A minibinder against a Bacteroidota response regulator receiver domain

The target was a protein from Bacteroidota containing a response regulator receiver domain.

Target sequence: MEKKIFLLADDDMDDRGMFCEALEIIDNNIVCHAVSDGRDALHALNSLNTKPLLIFLDINMPVMNGWQCLEKIKADDRYNDIPVIIISTSSHQREMDIARNMGALCYFTKPLHFDELTDVLRIIAGNIGPELPSALKYIESGVSKYVHTFPRDNY

The starting design was a minibinder of 64 residues: MSEAEKREKKRKAKKMQMRLSRILYLVKLALKETPGISPEEAERIAEEVEEILERIYERFLESL

A model of the two together, with the target as the first chain:
């Protein structure tokens, strides 16, 4: 069975651990590749034998922050088709607007409870592919207050 | 108390809240995977653990 690689960049060691634990509990074929900043995320993209199916990117990281990293990912033809979910501790509209304009798939506010995290990640992991945007809208509409999708604004 | 100290205490509280909720989640998972434990017994055990974790959280908040 081919492993499903999810890349996570977050400078908080506890948050990295909990995200990865949640993903691997959900599906033992998921490998959570976690790094502490945007530069290491780009390095991981270059060195992994299998391209990640999804990237989670925290905003505030040292060395290279989430916005800088997102910009570089979307500018690189090798990786610009990988969906990127921005992670934050807050739900400020300004940051959600920036994420949308830079090509993130959605904006995910860090939940307060582990079950809230696993509820979201289970749906995401089960719907990787063309259906992921619809699954995220489903999550936002009734499963979780932490997922913020972007209205269709005709690109 | 400064605004920086308030933000740090709030951050610590959120981290502890997440940690305790993870412990409860893992307890529930272990109960589900253990043969011979009925759903009713598992629920009772999980409720007892949750009460303990709530007391821990309250004491942690008082320490901030």

The site centred on the target's Pro111, Leu112 and His113 in a loop, together with its helical residues Met18, Phe114 and Leu117. Around this mostly hydrophobic patch lay acidic residues, including Asp12, Asp14, Glu21 and Asp115. The binder met the site with its first helix. All structures and binding changes here were computed, and none was measured at the bench.

Each mutant was compared with the parent sequence, meaning the best design up to that point.

The first mutant combined M18Y and Y25F. Binder Met18 had rested against the target's Met18, His113 and Phe114, with a backbone hydrogen bond to Leu112. Binder Tyr25 had touched target Phe114, Asp115 and Thr118 and hydrogen-bonded to Arg122. These mutations greatly weakened predicted binding and left no reliable placement on the target. One added a hydroxyl in hydrophobic surroundings and the other removed a hydrogen-bonding hydroxyl, so either might have been costly.

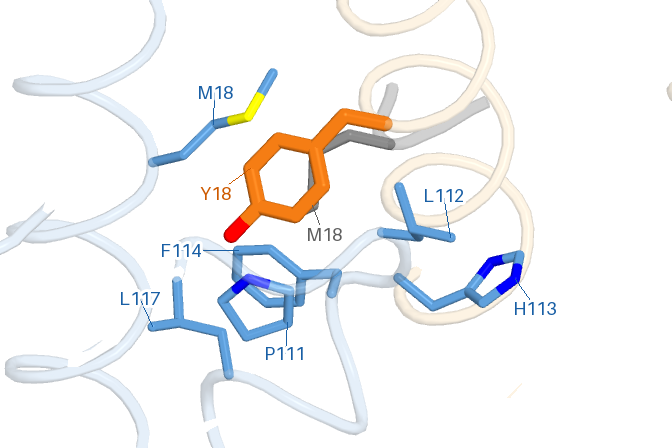
M18Y is shown with the old side chain gray, the new one orange and target residues, including Met18, His113 and Phe114, blue. Throughout, dashed lines are the polar contacts of just the one model drawn; the description keeps to bonds found in a majority of the models.

L29A shortened a binder leucine that only grazed target Ile25. In its presence, modelled binding appeared diminished. The alanine made no lasting target contact, although so faint a lost contact hardly explained the result.

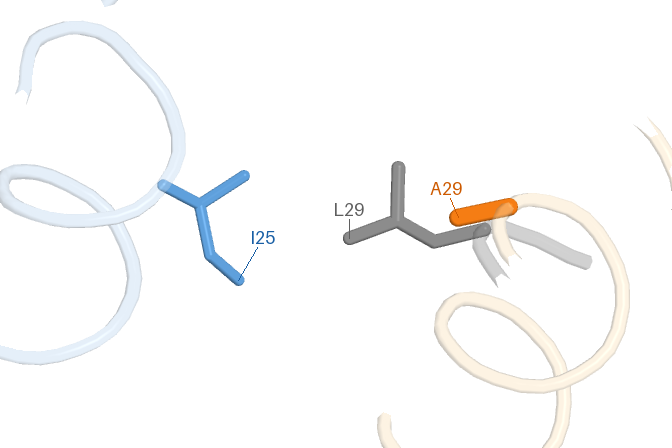
L29A is shown beside target Ile25.

Q17E, M18F and R19K came together. Binder Gln17 had touched and hydrogen-bonded to target His113, binder Met18 had occupied the hydrophobic patch, and binder Arg19 had just brushed target Asp14. This mutant was predicted to be a better binder and became the parent sequence. Glu17 kept the hydrogen bond and also reached target Leu112. Phe18 lay against the target's Met18, Pro111, Leu112, His113, Phe114 and Leu117. Lys19 formed a salt bridge with target Asp14, while binder Lys15 lost its own bridge to that residue. The ring probably filled the patch more fully, but no single mutation could be credited.

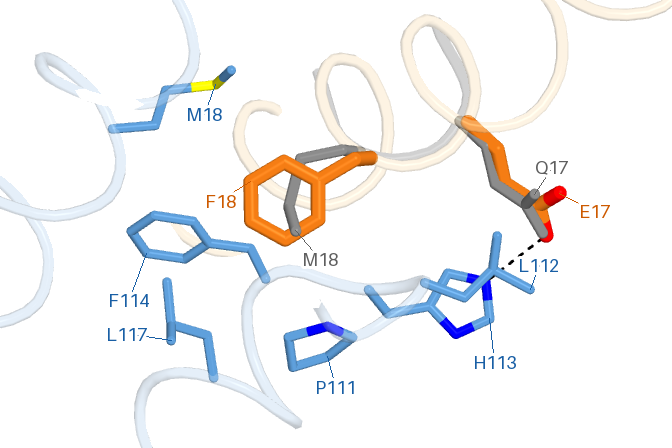
M18F and Q17E are shown with target Met18, Pro111, Leu112, His113, Phe114 and Leu117.

Y25V replaced the binder ring lying across target Phe114, Asp115 and Thr118. Put simply, the mutant was expected to stick less tightly. Valine retained the first two contacts but missed Thr118, and binder Leu29 settled against target Ile25. A short, branched side chain probably could not span the same surface.

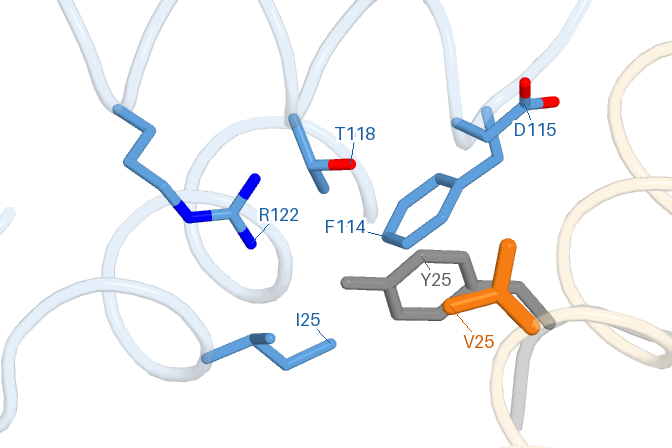
Y25V is shown with target Ile25, Phe114, Asp115 and Thr118.

F18I and K19N changed the binder's ring in the hydrophobic patch and its lysine paired with target Asp14. Carrying both, the binder had a far weaker computed interaction than the parent sequence. Its position was too uncertain to assign contacts. Lost aromatic surface, lost charge or asparagine's poor fit to helices could each have contributed.

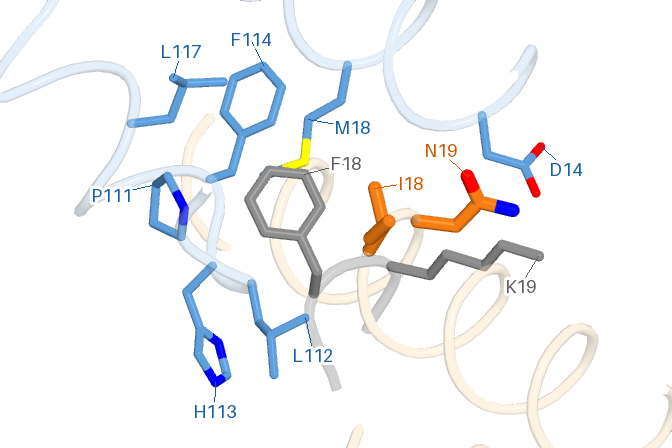
F18I and K19N are shown with target residues including Asp14, Met18 and Phe114.

E17Y and F18Y placed tyrosines where binder Glu17 had met target Leu112 and His113 and binder Phe18 had covered the patch. Predicted engagement faded sharply, and no dependable bound arrangement emerged. Both mutants with Tyr18 had now behaved this way, suggesting that the patch accommodated a hydroxyl poorly, though each carried another mutation.

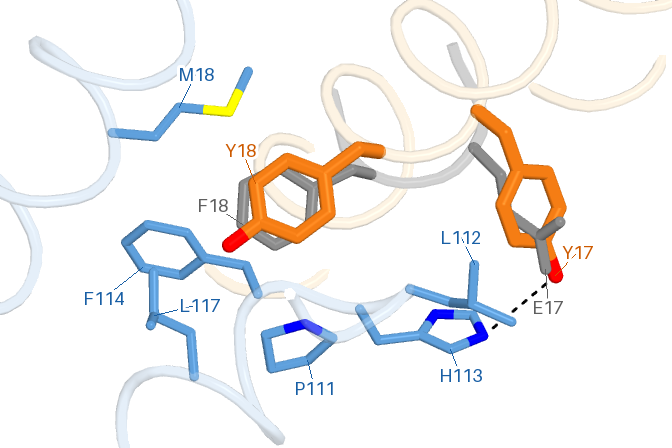
F18Y and E17Y are shown with target residues including Leu112, His113 and Phe114.

E3G and K14D altered binder Glu3, which had no regular target contact, and binder Lys14, which leaned on target Leu112. The pair strengthened predicted binding and was carried forward. Gly3 made no lasting contact either, and the binder's new Asp14 still touched Leu112, so the contacts did not explain the gain.

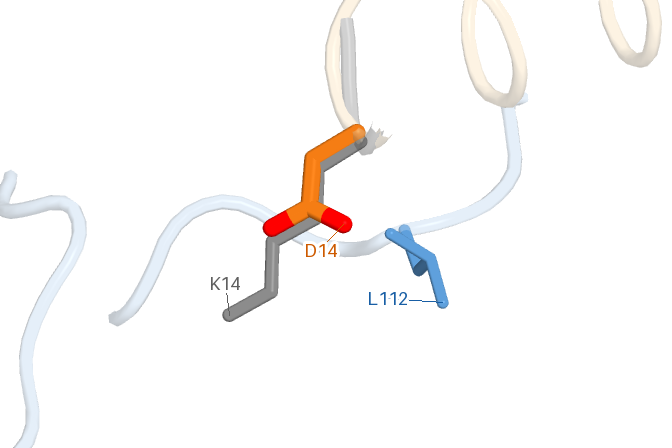
K14D is shown beside target Leu112.

S21D replaced a binder serine that sat against target His113 and hydrogen-bonded to the backbone of target Phe114. With this mutation present, computed binding appeared greatly diminished. Aspartate hydrogen-bonded to His113 instead of that backbone. Binder Glu17 lost its hydrogen bond to His113 and its contact with Leu112, and binder Arg22 no longer pressed against target Glu21. Serine's small hydroxyl can donate a hydrogen bond as well as accept one. A larger, charged acceptor probably fitted poorly and competed with Glu17 for the histidine.

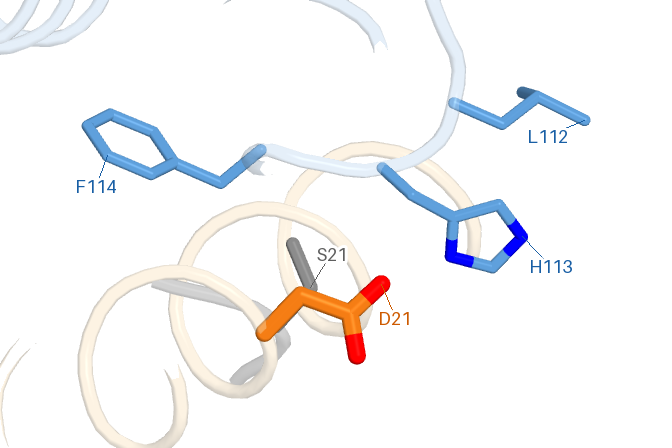
S21D is shown with target Leu112, His113 and Phe114.

The next mutant combined K15L, F18L and S21A. In the binder, Lys15 had formed salt bridges with target Asp12 and Asp15, Phe18 had filled the patch, and Ser21 had bonded to the target backbone. In short, it was predicted to hold on far less tightly. It could not be placed with confidence, plausibly because a charge, a ring and a hydroxyl had disappeared at once.

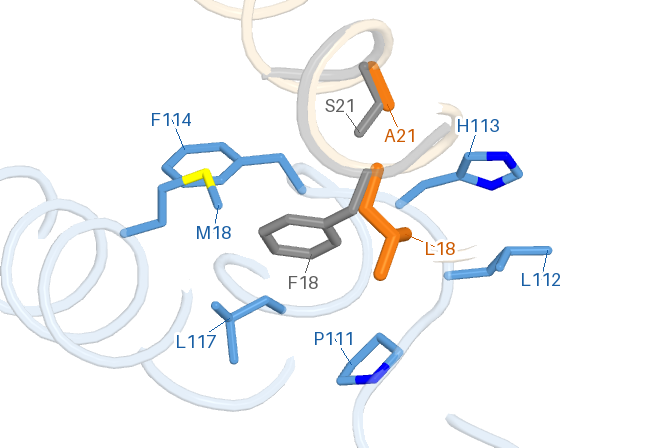
F18L and S21A are overlaid on the parent's pose, near target Met18, His113 and Phe114.

K6L, E17K and S38G followed. Binder Lys6 and the binder's loop residue Ser38 had no persistent target contacts, whereas Glu17 touched target Leu112 and hydrogen-bonded to His113. With these mutations, the modelled interaction was weaker than that of the parent sequence. Positions 6 and 38 stayed out of contact, and Lys17 merely rested against His113. Binder Lys19 also lost its close packing with target Asp14 and Met18. Lysine may have been a poorer partner for the histidine, although its effect was not isolated.

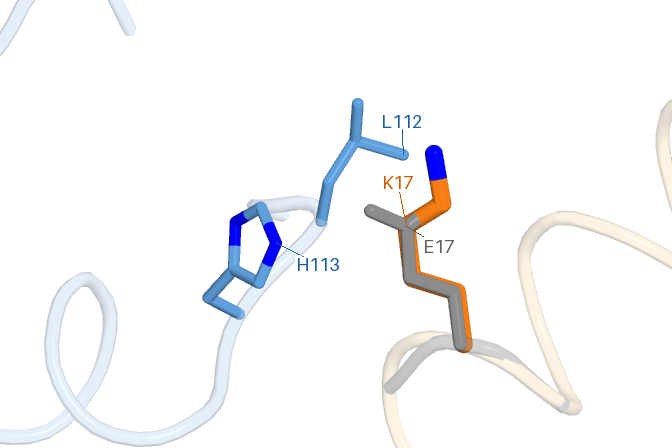
E17K is shown with target Leu112 and His113.

E17M and Y25H exchanged that same binder glutamate and the tyrosine spanning target Phe114, Asp115 and Thr118. This mutant's predicted engagement fell steeply. Met17 touched target Leu112 and His113 without a hydrogen bond, His25 reached only Phe114, and binder Lys19 stopped packing against target Asp14. The missing bond and the smaller ring were both plausible causes.

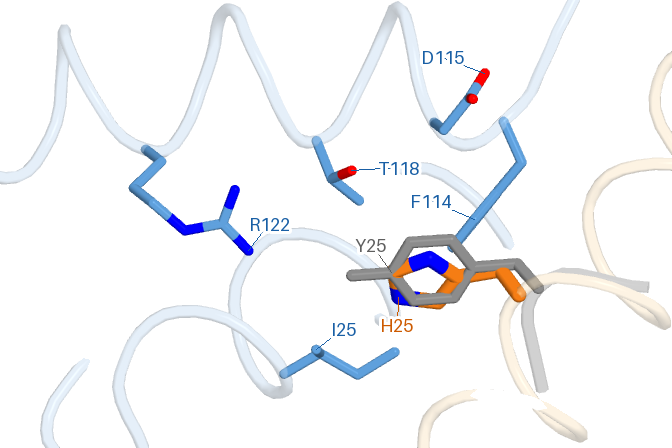
Y25H is shown with target residues including Phe114, Asp115 and Thr118.

E17Q, K19A and L26I altered three binder residues: Glu17 beside target Leu112 and His113, Lys19 against target Asp14 and Met18, and Leu26, which skimmed target Glu21 and Ile25. Together they greatly weakened computed binding. Gln17 touched only His113, Ala19 lost the salt bridge and scarcely reached Met18, and Ile26 remained peripheral. The loss of polar interactions at positions 17 and 19 seemed the likeliest explanation.

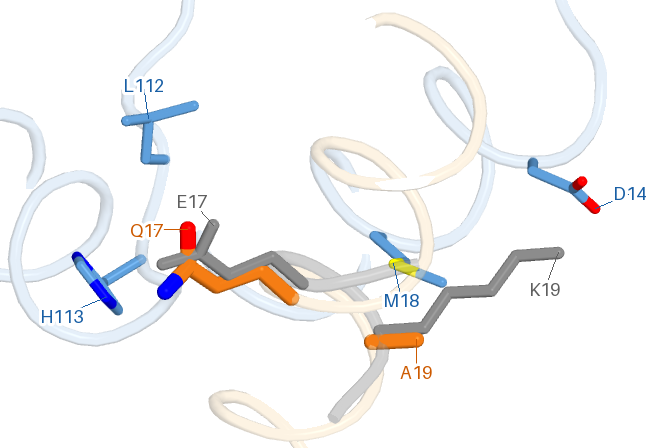
E17Q and K19A are shown with target Asp14, Met18, Leu112 and His113.

K19Q, S21V and L26N replaced the binder's lysine paired with target Asp14, its serine bonded to target Phe114, and that peripheral leucine. In their presence, predicted binding appeared much reduced, with no trustworthy complex to inspect. Valine lacks a hydroxyl and might have crowded the target backbone, but the lost charge could also have mattered.

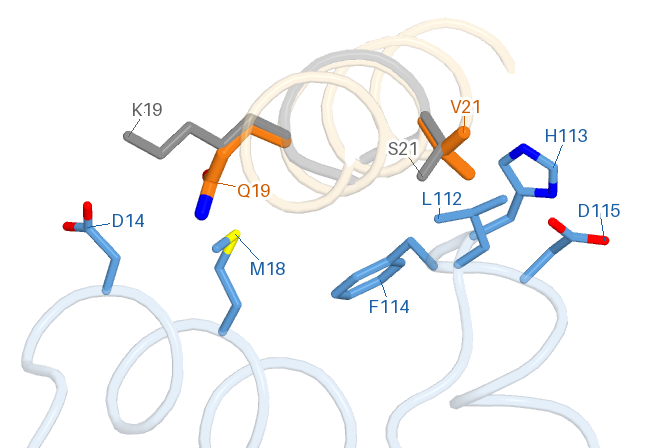
S21V and K19Q are overlaid on the parent's pose, near target Asp14, His113 and Phe114.

F18M, S21Q and Y25R changed three binder residues that all contacted target Phe114. The mutant was modelled as a far worse binder than the parent sequence, and its docking was uncertain. Methionine at position 18 had been compatible with a defined interface in the starting design, so the other two mutations probably contributed.

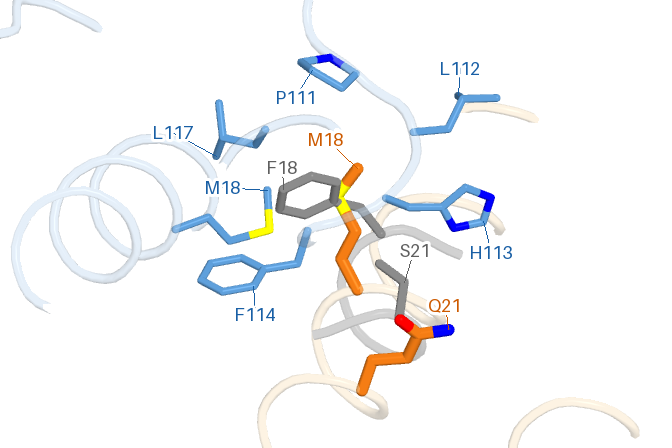
F18M and S21Q are shown with target residues including Met18, His113 and Phe114.

E40A changed a glutamate in the binder's second helix that had no consistent target contact. Put simply, the mutant was predicted to stick more tightly, and it became the parent sequence. Alanine made no such contact either, so direct contacts offered no explanation. It favors helices and may have steadied the fold.

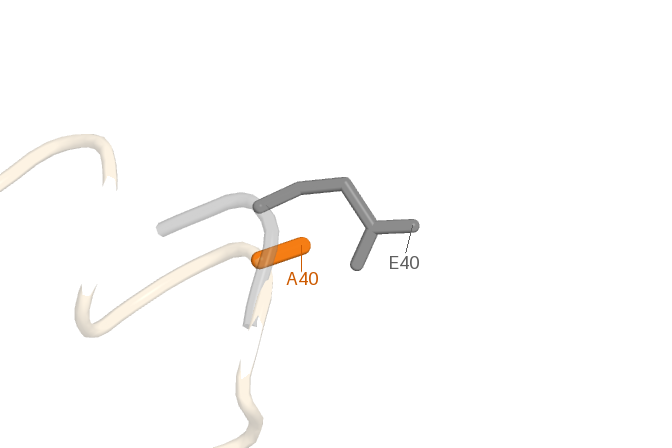
E40A is shown, with no target residue near enough to draw.

Y25E replaced the binder tyrosine, which in this parent touched target Phe114, Asp115 and Thr118 and hydrogen-bonded to Arg122. Carrying it, the binder formed a much weaker predicted interaction. Glutamate kept only the Phe114 and Asp115 contacts. It lacked the ring's breadth, and its charge was probably unwelcome beside Asp115.

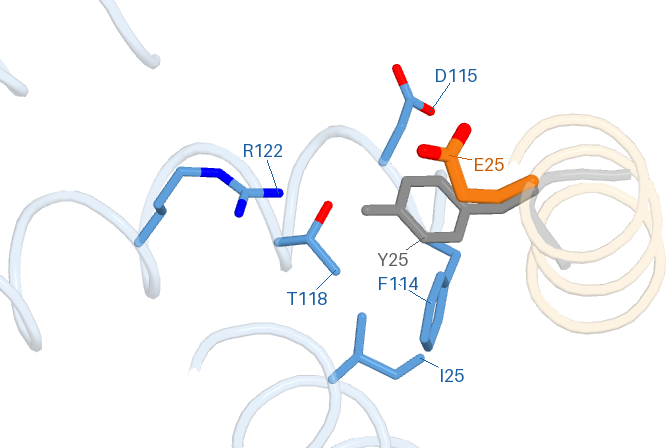
Y25E is shown with target Phe114, Asp115, Thr118 and Arg122.

The best design overall carried E3G, K14D, Q17E, M18F, R19K and E40A. Its interface was modelled with confidence, and its predicted binding was far better than that of the start.

Final sequence: MSGAEKREKKRKADKMEFKLSRILYLVKLALKETPGISPAEAERIAEEVEEILERIYERFLESL

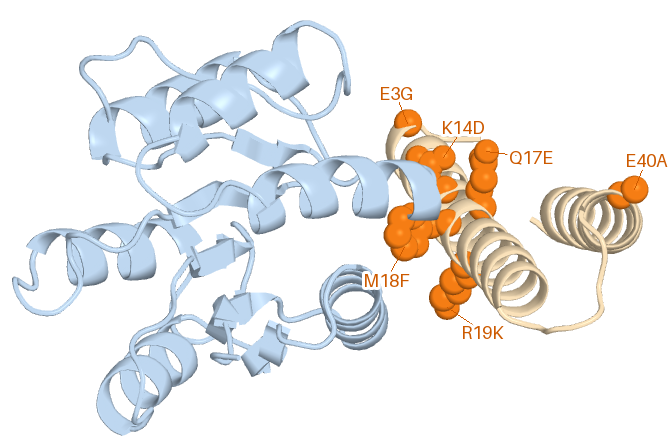
The final complex is shown with the target pale blue, the binder pale orange and the side chains that differ from the start as orange spheres.

For this target, the predictions favored a binder helix presenting Phe18 to the hydrophobic patch, a small hydrogen-bonding Ser21 to the backbone of target Phe114, and Tyr25 across target Phe114, Asp115 and Thr118 toward Arg122. Single mutations supported the choices at positions 21 and 25, while the case for Phe18 rested on combined ones. Around this core, the favored binder paired Glu17 with target His113, and its positive Lys15, Lys19 and Arg22 with target Asp12, Asp14 and Glu21, respectively.

The predictions argued against aspartate at binder position 21, valine or glutamate at 25, and alanine at 29. More tentatively, they discouraged tyrosine or aliphatic side chains at 18, giving up the glutamate at 17, and removing the positive charge at 19.